Researcher: The target is an archaeal Roadblock/LC7 domain-containing protein, with this sequence: MKFTTARLCGGKALMAISSDELSIDTEAAARYMESQGCAVTQADDMMAVFQWNGMEVTLYRQGKVMFFPLEDKALCIRYATEMLESLEHALP

The starting nanobody is: EVQLVESGGGLVQPGRSLTLSCAASGFTISDALMGWYRQAPGKQRELVAAIVDEITMYADSVKGRFTISRDNAKNSIYLQMNSLRPEDTALYYCAALIHGESRFYWGQGTQVTVSS

Computed backbone of the complex, before any changes:
């Protein structure tokens, strides 16, 4: 899985943007993250917001993942890869 | 005090356009993910469009017809709704996720009704 990054929120957040067209079941992803002990702030058919690894994560259906706070692009790509691979394995 | 105040709703015929506005106060919209949600009678509230900085996202049902935008100077977001359909009839809510607060704020909603 390959990502580009976008720096957002005055440089305080990074978004990893998948080069592949994805259609993530964000409500299922939220349930999975909750089962793993993450606090879930919001879930709907377009996005899920949860706490993960000390960060606020916003996961979009189309395969965009925003991390706040995060300024390190290499970590952003690593975290997004780990998260989306875990979800791909765990979700139908 | 965080407040989100929607305006611009109304009754329109199918195929027409409307522009919704949301004025935010108590925070700066550039510090937040901003979005438009809608809720039709008997249905769950659903995300229609979201914006963070220059990144926009849309529900498949509105893609190509609706455009979210923002004006940081007015601390406001907008939803341009073109080619309206009866299925777009709903109460439209402005929403904000202020980064670091891990909660959503909601407006009271503005009604859009698309009917002959």
């Amino acid at each position: 899985m390959k990502f580009t990054t976008a720096r957002l929120c005055g440089g305080k957040a990074l978004m990893a943007i998948s080069s592949d067209e994805l259609s993530i079941d964000t409500e299922a992803a939220a349930r999975y993250m909750e089962s793993q002990g993450c606090a879930v702030t919001q879930a709907d058919d377009m996005m899920a917001v949860f706490q993960w690894n000390g960060m606020e994560v916003t996961l979009y259906r189309q395969g965009k993942v925003m991390f706040f706070p995060l300024e390190d692009k290499a970590l952003c790509i690593r975290y997004a890869t780990e998260m989306l691979e875990s979800l791909e394995h765990a979700l139908p | 005090e965080v407040q989100l105040v929607e305006s611009g709703g109304g009754l329109v015929q199918p195929g027409r356009s409307l522009t919704l506005s949301c004025a935010a106060s108590g925070f700066t919209i550039s510090d937040a993910l901003m979005g438009w949600y809608r809720q039709a009678p008997g249905k769950q509230r659903e995300l229609v469009a979201a914006i963070v900085d220059e990144i926009t996202m849309y529900a498949d049902s509105v893609k190509g017809r609706f455009t979210i935008s923002r004006d940081n100077a007015k601390n406001s977001i907008y939803l341009q709704m073109n080619s309206l359909r009866p299925e777009d009839t709903a109460l439209y809510y402005c929403a904000a996720l202020i980064h670091g607060e891990s909660r959503f704020y909601w407006g009271q909603g503005t009604q859009v009704t698309v009917s002959s």

How does it sit?

Modeller: All structures and binding effects here are computed, not measured. Numbering is sequential along each chain, not by an antibody scheme.

The nanobody lies mostly across target strands. CDR2 meets target Leu8, Met15 and Tyr60, while CDR3 covers target Val49, Glu56 and Phe68. Binder Leu33 in CDR1 and framework Leu47 rest on target Met47, and framework Tyr37 hydrogen-bonds to target Asp44.

Researcher: With that baseline, what about binder edits Ser30 to Thr, Asp53 to Glu and Gly100 to Ala? Asp53 touches target Leu8 and hydrogen-bonds to the Cys9 backbone; the others only graze the target.

Modeller: Predicted binding is weaker. Glu53 keeps both contacts, but binder Phe104 loses target Val49, which may contribute.

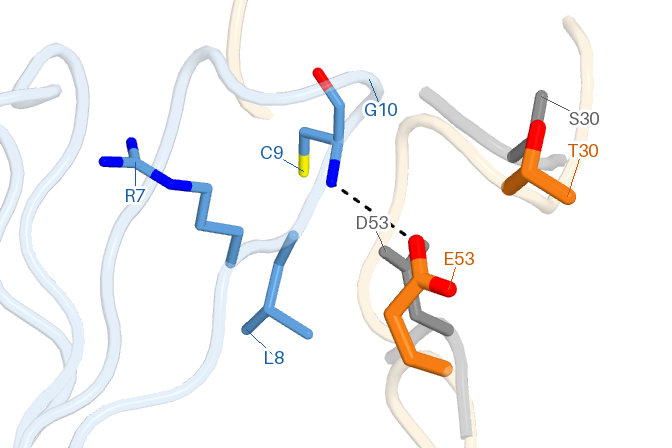
Asp53 to Glu and Ser30 to Thr near target Leu8 and Cys9, with old side chains gray, new ones orange and target residues blue. Only one of the repeated predictions is pictured each time, with dashes for its possible hydrogen bonds; only those that persist from model to model count as bonds in the text.

Researcher: And Asp53 to Ser, Tyr58 to Asn and Leu97 to Lys? Tyr58 skims target Met46 and Gln62; Leu97 lies against target Val49 and Glu56.

Modeller: This variant ranks far worse. Lys97 forms a salt bridge with target Glu56, apparently too little to offset its lost packing and position 53's lost hydrogen bond.

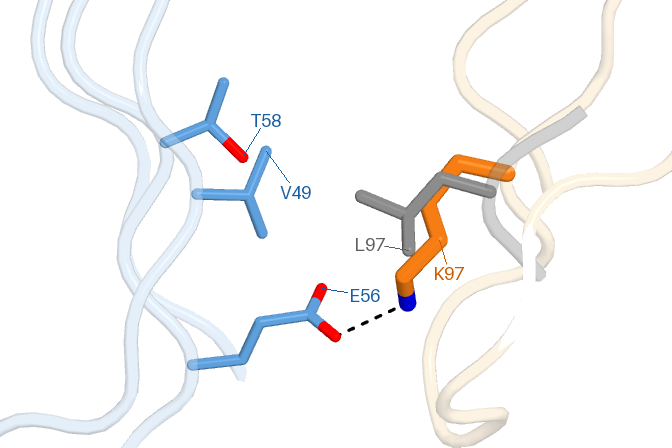
Leu97 to Lys beside target Val49 and Glu56.

Researcher: Take Leu33 to Phe with His99 to Val. Leu33 contacts target Met47 and Tyr60; His99 contacts target Cys9, Met66 and Phe68.

Modeller: They are predicted to destabilize the complex greatly. Val99 keeps those partners, but Phe33 loses target Met47 and the nanobody shifts, perhaps to accommodate the ring.

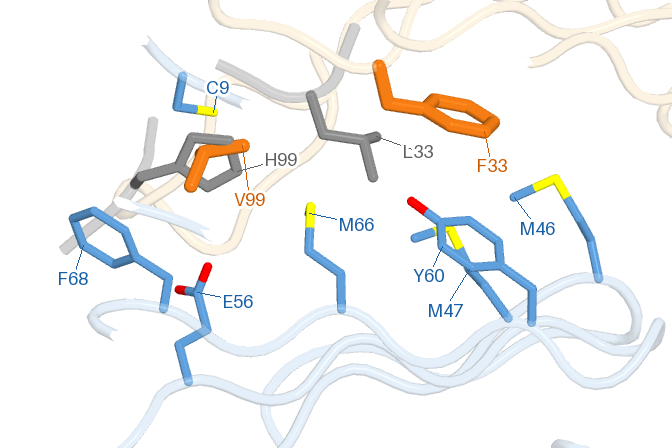
Leu33 to Phe and His99 to Val near target Met47, Tyr60 and Phe68.

Researcher: What about Ile55 to Phe with Arg103 to Lys? Ile55, in CDR2, touches target Met15 and Lys64; Arg103 brushes target Thr41.

Modeller: Predicted binding is stronger, and this becomes the baseline. Phe55 spans target Ala6, Leu8, Met15 and Ile17, while Lys103 stays peripheral. Covering that hydrophobic patch probably helps, as may new CDR3 hydrogen bonds to target Glu56.

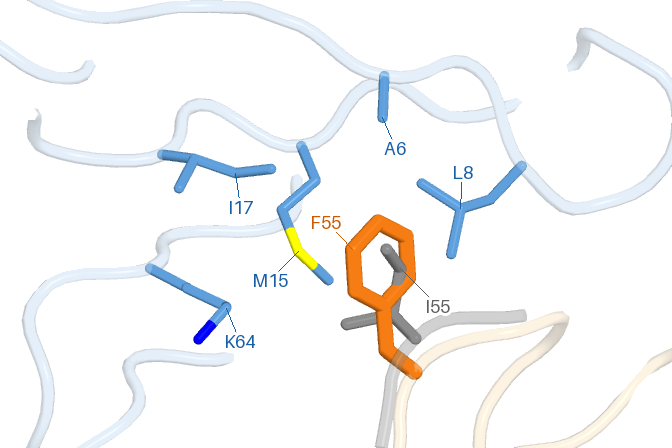
Ile55 to Phe among target Ala6, Leu8, Met15 and Ile17.

Researcher: Consider Phe55 to Trp on that patch, plus Ile98 to Tyr. Ile98 grazes target Glu56.

Modeller: The pair is expected to reduce affinity. Trp55 sits against target Tyr60 and Lys64 instead, possibly too bulky for the patch. Tyr98 makes no lasting contact.

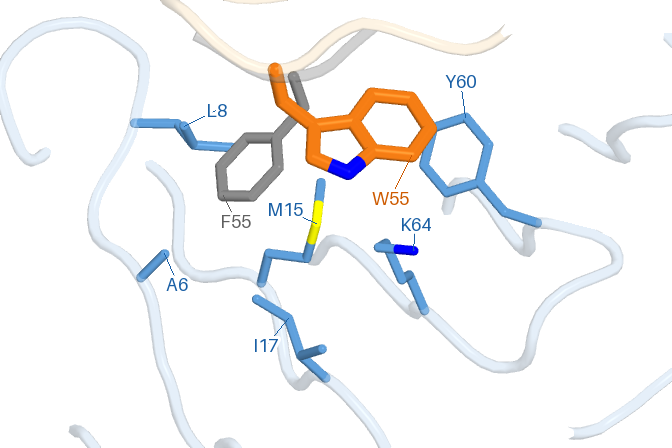
Phe55 to Trp near target Met15, Tyr60 and Lys64.

Researcher: And Phe55 to Leu, with Lys103 to Gln beside target Thr41?

Modeller: Predicted binding is much weaker. Leu55 retains only target Met15, suggesting insufficient reach, and Gln103 remains marginal. Binder Ser102 also loses its hydrogen bonds to target Glu56.

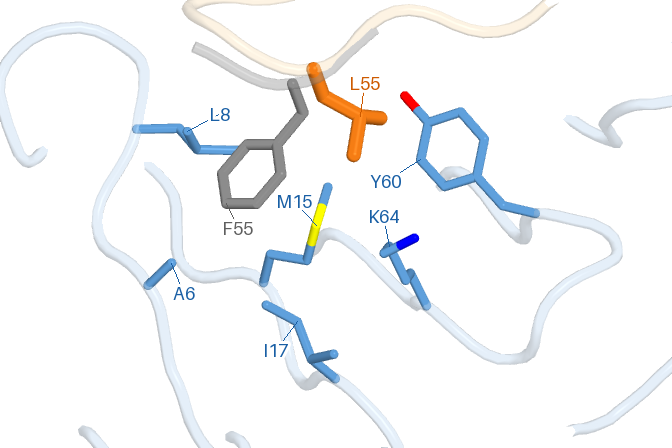
Phe55 to Leu near target Leu8 and Met15.

Researcher: What of Phe55 to Ile, Met57 to Ile and His99 to Phe? Met57 rests on target Met46 and Tyr60.

Modeller: The variant ranks worse. Phe99 keeps histidine's partners, Ile57 loses target Met46, and Ile55 misses target Ala6 and Ile17. Poorer patch coverage is a plausible cause.

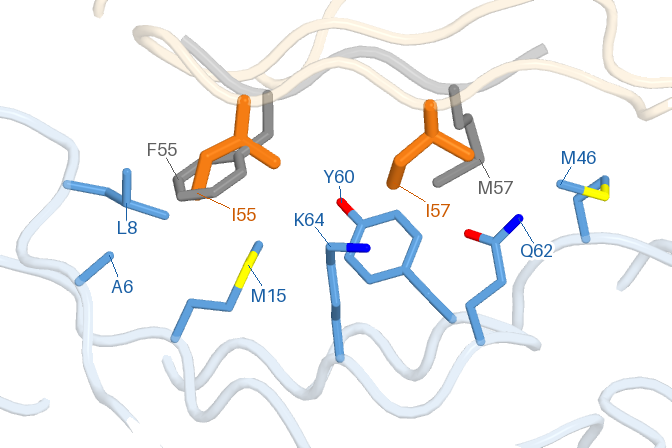
Phe55 to Ile and Met57 to Ile near target Leu8, Met15 and Tyr60.

Researcher: How about Met57 to Ile with Ser102 to Gly? Ser102 hydrogen-bonds to target Gln51 and Glu56.

Modeller: Together they are expected to enhance affinity, and both enter the baseline. Ile57 keeps target Tyr60, Gly102 gives up serine's bonds, and binder His99 gains one to target Glu56. These contacts don't clearly explain the gain.

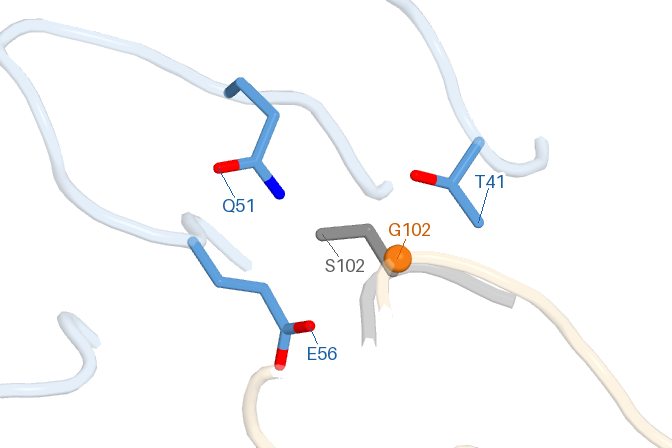
Ser102 to Gly beside target Gln51 and Glu56.

Researcher: And Glu54 to Gly with Phe55 to Ile? Glu54 has no consistent partner; Phe55 covers the hydrophobic patch.

Modeller: Predicted binding is weaker. Gly54 stays unengaged, and Ile55 reaches only target Leu8 and Met15, again suggesting the ring fits better.

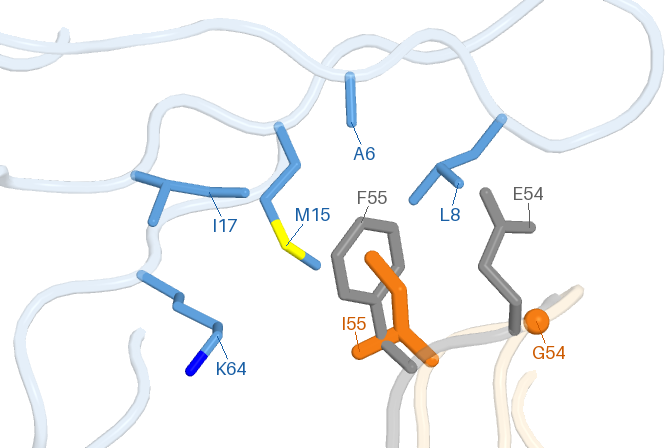
Phe55 to Ile and Glu54 to Gly near target Leu8 and Met15.

Researcher: Take Leu97 to Asn and His99 to Glu. Both old residues contact target Glu56 and hydrophobic side chains.

Modeller: This ranks far worse. Asn97 scarcely reaches target Val49, and Glu99 loses target Met66 and the Glu56 bond. Lost packing and an added negative charge near that glutamate may both hurt.

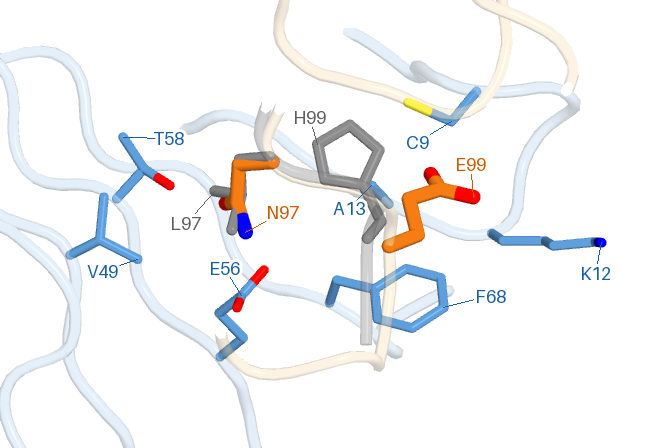
Leu97 to Asn and His99 to Glu near target Val49, Glu56 and Phe68.

Researcher: What about Asp53 to Phe, at target Leu8 and Cys9, with Leu97 to Lys, at target Val49 and Glu56?

Modeller: They are expected to reduce affinity sharply. Phe53 keeps target Leu8, but its ring cannot hydrogen-bond to the backbone. Lys97 again trades packing for a salt bridge, seemingly a poor exchange.

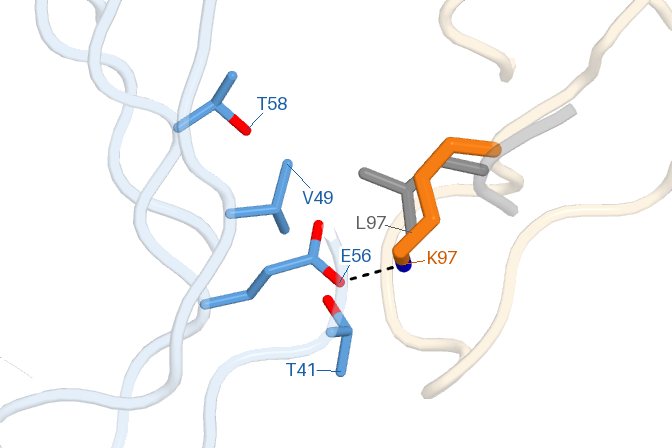
Leu97 to Lys near target Val49, Glu56 and Thr58.

Researcher: And Asp53 to Gly with Phe104 to Leu? Phe104 covers target Thr41, Gln42, Met47 and Val49.

Modeller: The pair is predicted to destabilize the complex. Gly53 merely grazes target Leu8, and Leu104 keeps only target Gln42. Either loss could be responsible.

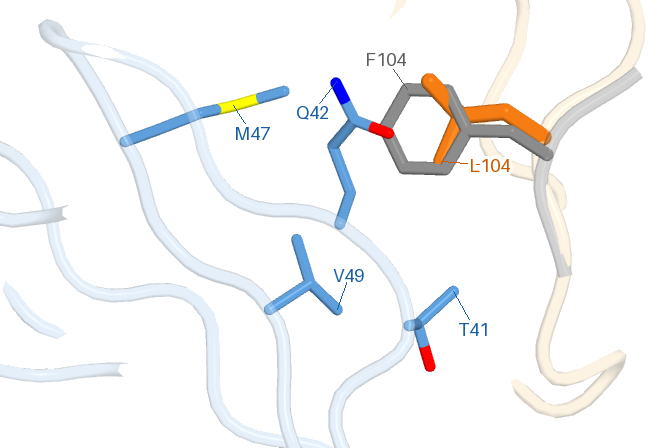
Phe104 to Leu near target Gln42, Met47 and Val49.

Researcher: Consider Leu33 to Phe, Ile98 to Pro and Phe104 to Ile. Leu33 and Phe104 share target Met47; Ile98 is peripheral.

Modeller: The variant ranks worse. Phe33 loses target Tyr60, Ile104 holds only target Gln42, and Pro98 has no stable contact. Its neighbors lose target Glu56, so proline may distort the loop.

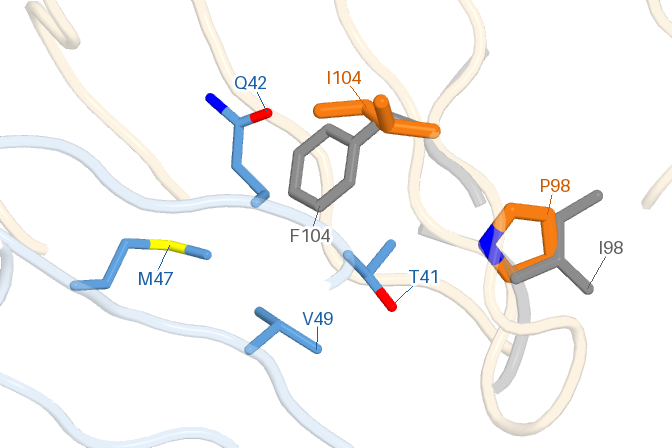
Phe104 to Ile and Ile98 to Pro with target Gln42 and Val49.

Researcher: What about Glu101 to Asp with Phe104 to Leu? Glu101 only skims target Glu56.

Modeller: Predicted binding is weaker. Asp101 is similarly marginal, while Leu104 again retains just target Gln42, making the missing ring the likelier cause.

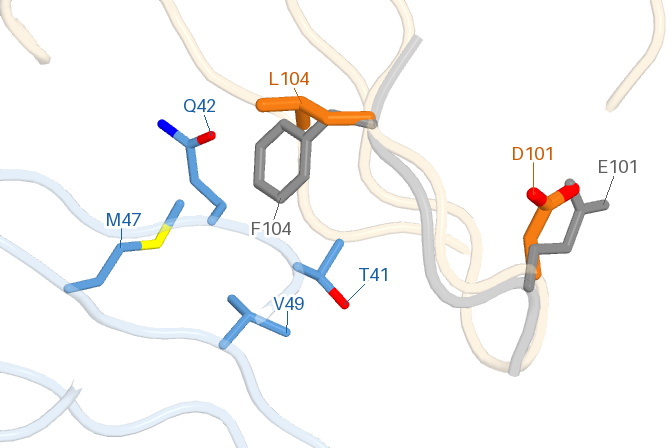
Phe104 to Leu and Glu101 to Asp with target Gln42 and Met47.

Researcher: And Leu33 to Ile, Asp53 to Gly and Ile98 to Leu? Those sit by target Tyr60, Cys9 and Glu56, respectively.

Modeller: This ranks far worse. Ile33 moves to target Thr58 and Met66, Gly53 loses the hydrogen bond, and Leu98 stays peripheral. The first two disruptions may add up.

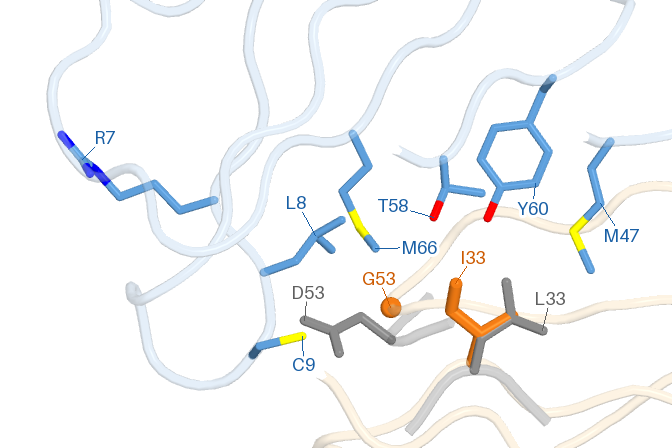
Leu33 to Ile and Asp53 to Gly near target Cys9, Thr58 and Tyr60.

Researcher: Take Ile57 to Asp, His99 to Ser and Gly102 to Leu. Ile57 touches target Tyr60, His99 the surface around target Phe68, and Gly102 very little.

Modeller: Predicted binding is about unchanged, so the baseline stays. Asp57 adds a hydrogen bond to target Gln62 and a salt bridge to target Lys64, and Leu102 meets target Gln51 and Glu56. Ser99 keeps only target Phe68, so gains and losses may cancel.

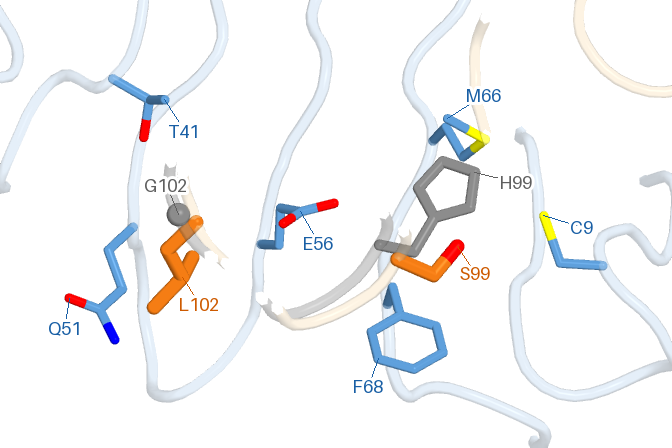
His99 to Ser and Gly102 to Leu near target Gln51, Glu56 and Phe68.

Researcher: What of Ile57 to Phe, at target Tyr60, with Gly102 to Tyr and Lys103 to Arg, both brushing target Thr41?

Modeller: They are predicted to stabilize the complex, and all carry forward. Phe57 contacts target Tyr60 and Lys64. Tyr102 lies against target Gln51, Met55 and Glu56, with a backbone hydrogen bond to that glutamate. Arg103 stays marginal, so the rings probably help by burying more surface, though neither is tested alone.

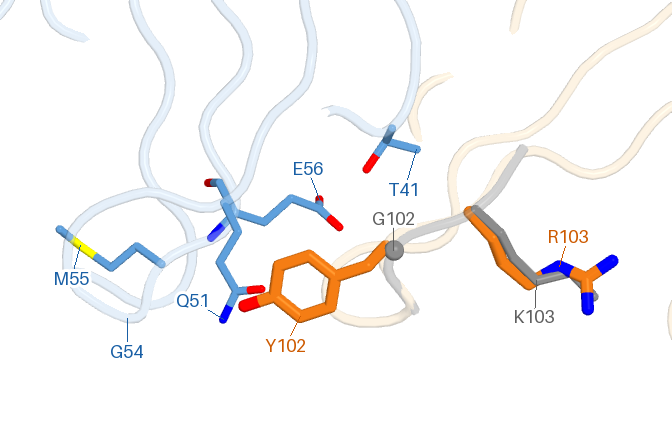
Gly102 to Tyr and Lys103 to Arg near target Gln51, Met55 and Glu56.

Researcher: Which design ranks best overall?

Modeller: That variant, which ranks far better than the start and differs from it by Phe55, Phe57 and Tyr102: EVQLVESGGGLVQPGRSLTLSCAASGFTISDALMGWYRQAPGKQRELVAAIVDEFTFYADSVKGRFTISRDNAKNSIYLQMNSLRPEDTALYYCAALIHGEYRFYWGQGTQVTVSS

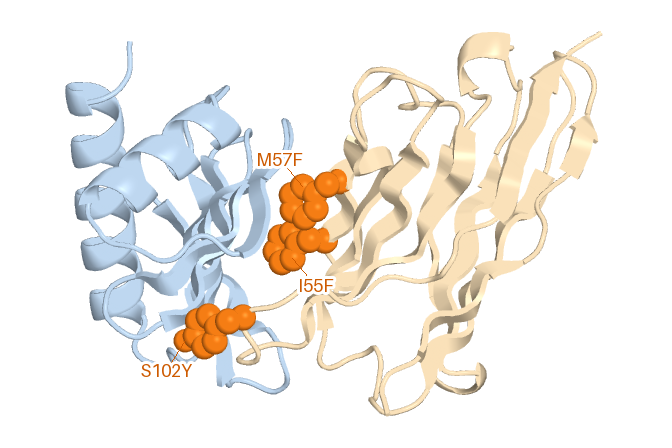
The final complex, with the target pale blue, the binder pale orange and side chains differing from the start as orange spheres.

Researcher: What does this target want from a binder?

Modeller: The predictions favor broad aromatic packing across its strands: binder Phe55 on the hydrophobic patch, Phe104 over target Met47 and Val49, and probably Phe57 and Tyr102. They also favor keeping binder Leu33 and Leu97 for nonpolar packing, Asp53 for its bond to the target backbone, and His99 against target Cys9, Met66 and Phe68.

Because edits come in groups, each preference is an inference. The pattern argues against tryptophan at binder position 55, smaller aliphatic residues at 55 or 104, polar or charged ones at 97, and reshaping 33. A salt bridge appears a poor bargain when it costs hydrophobic contact.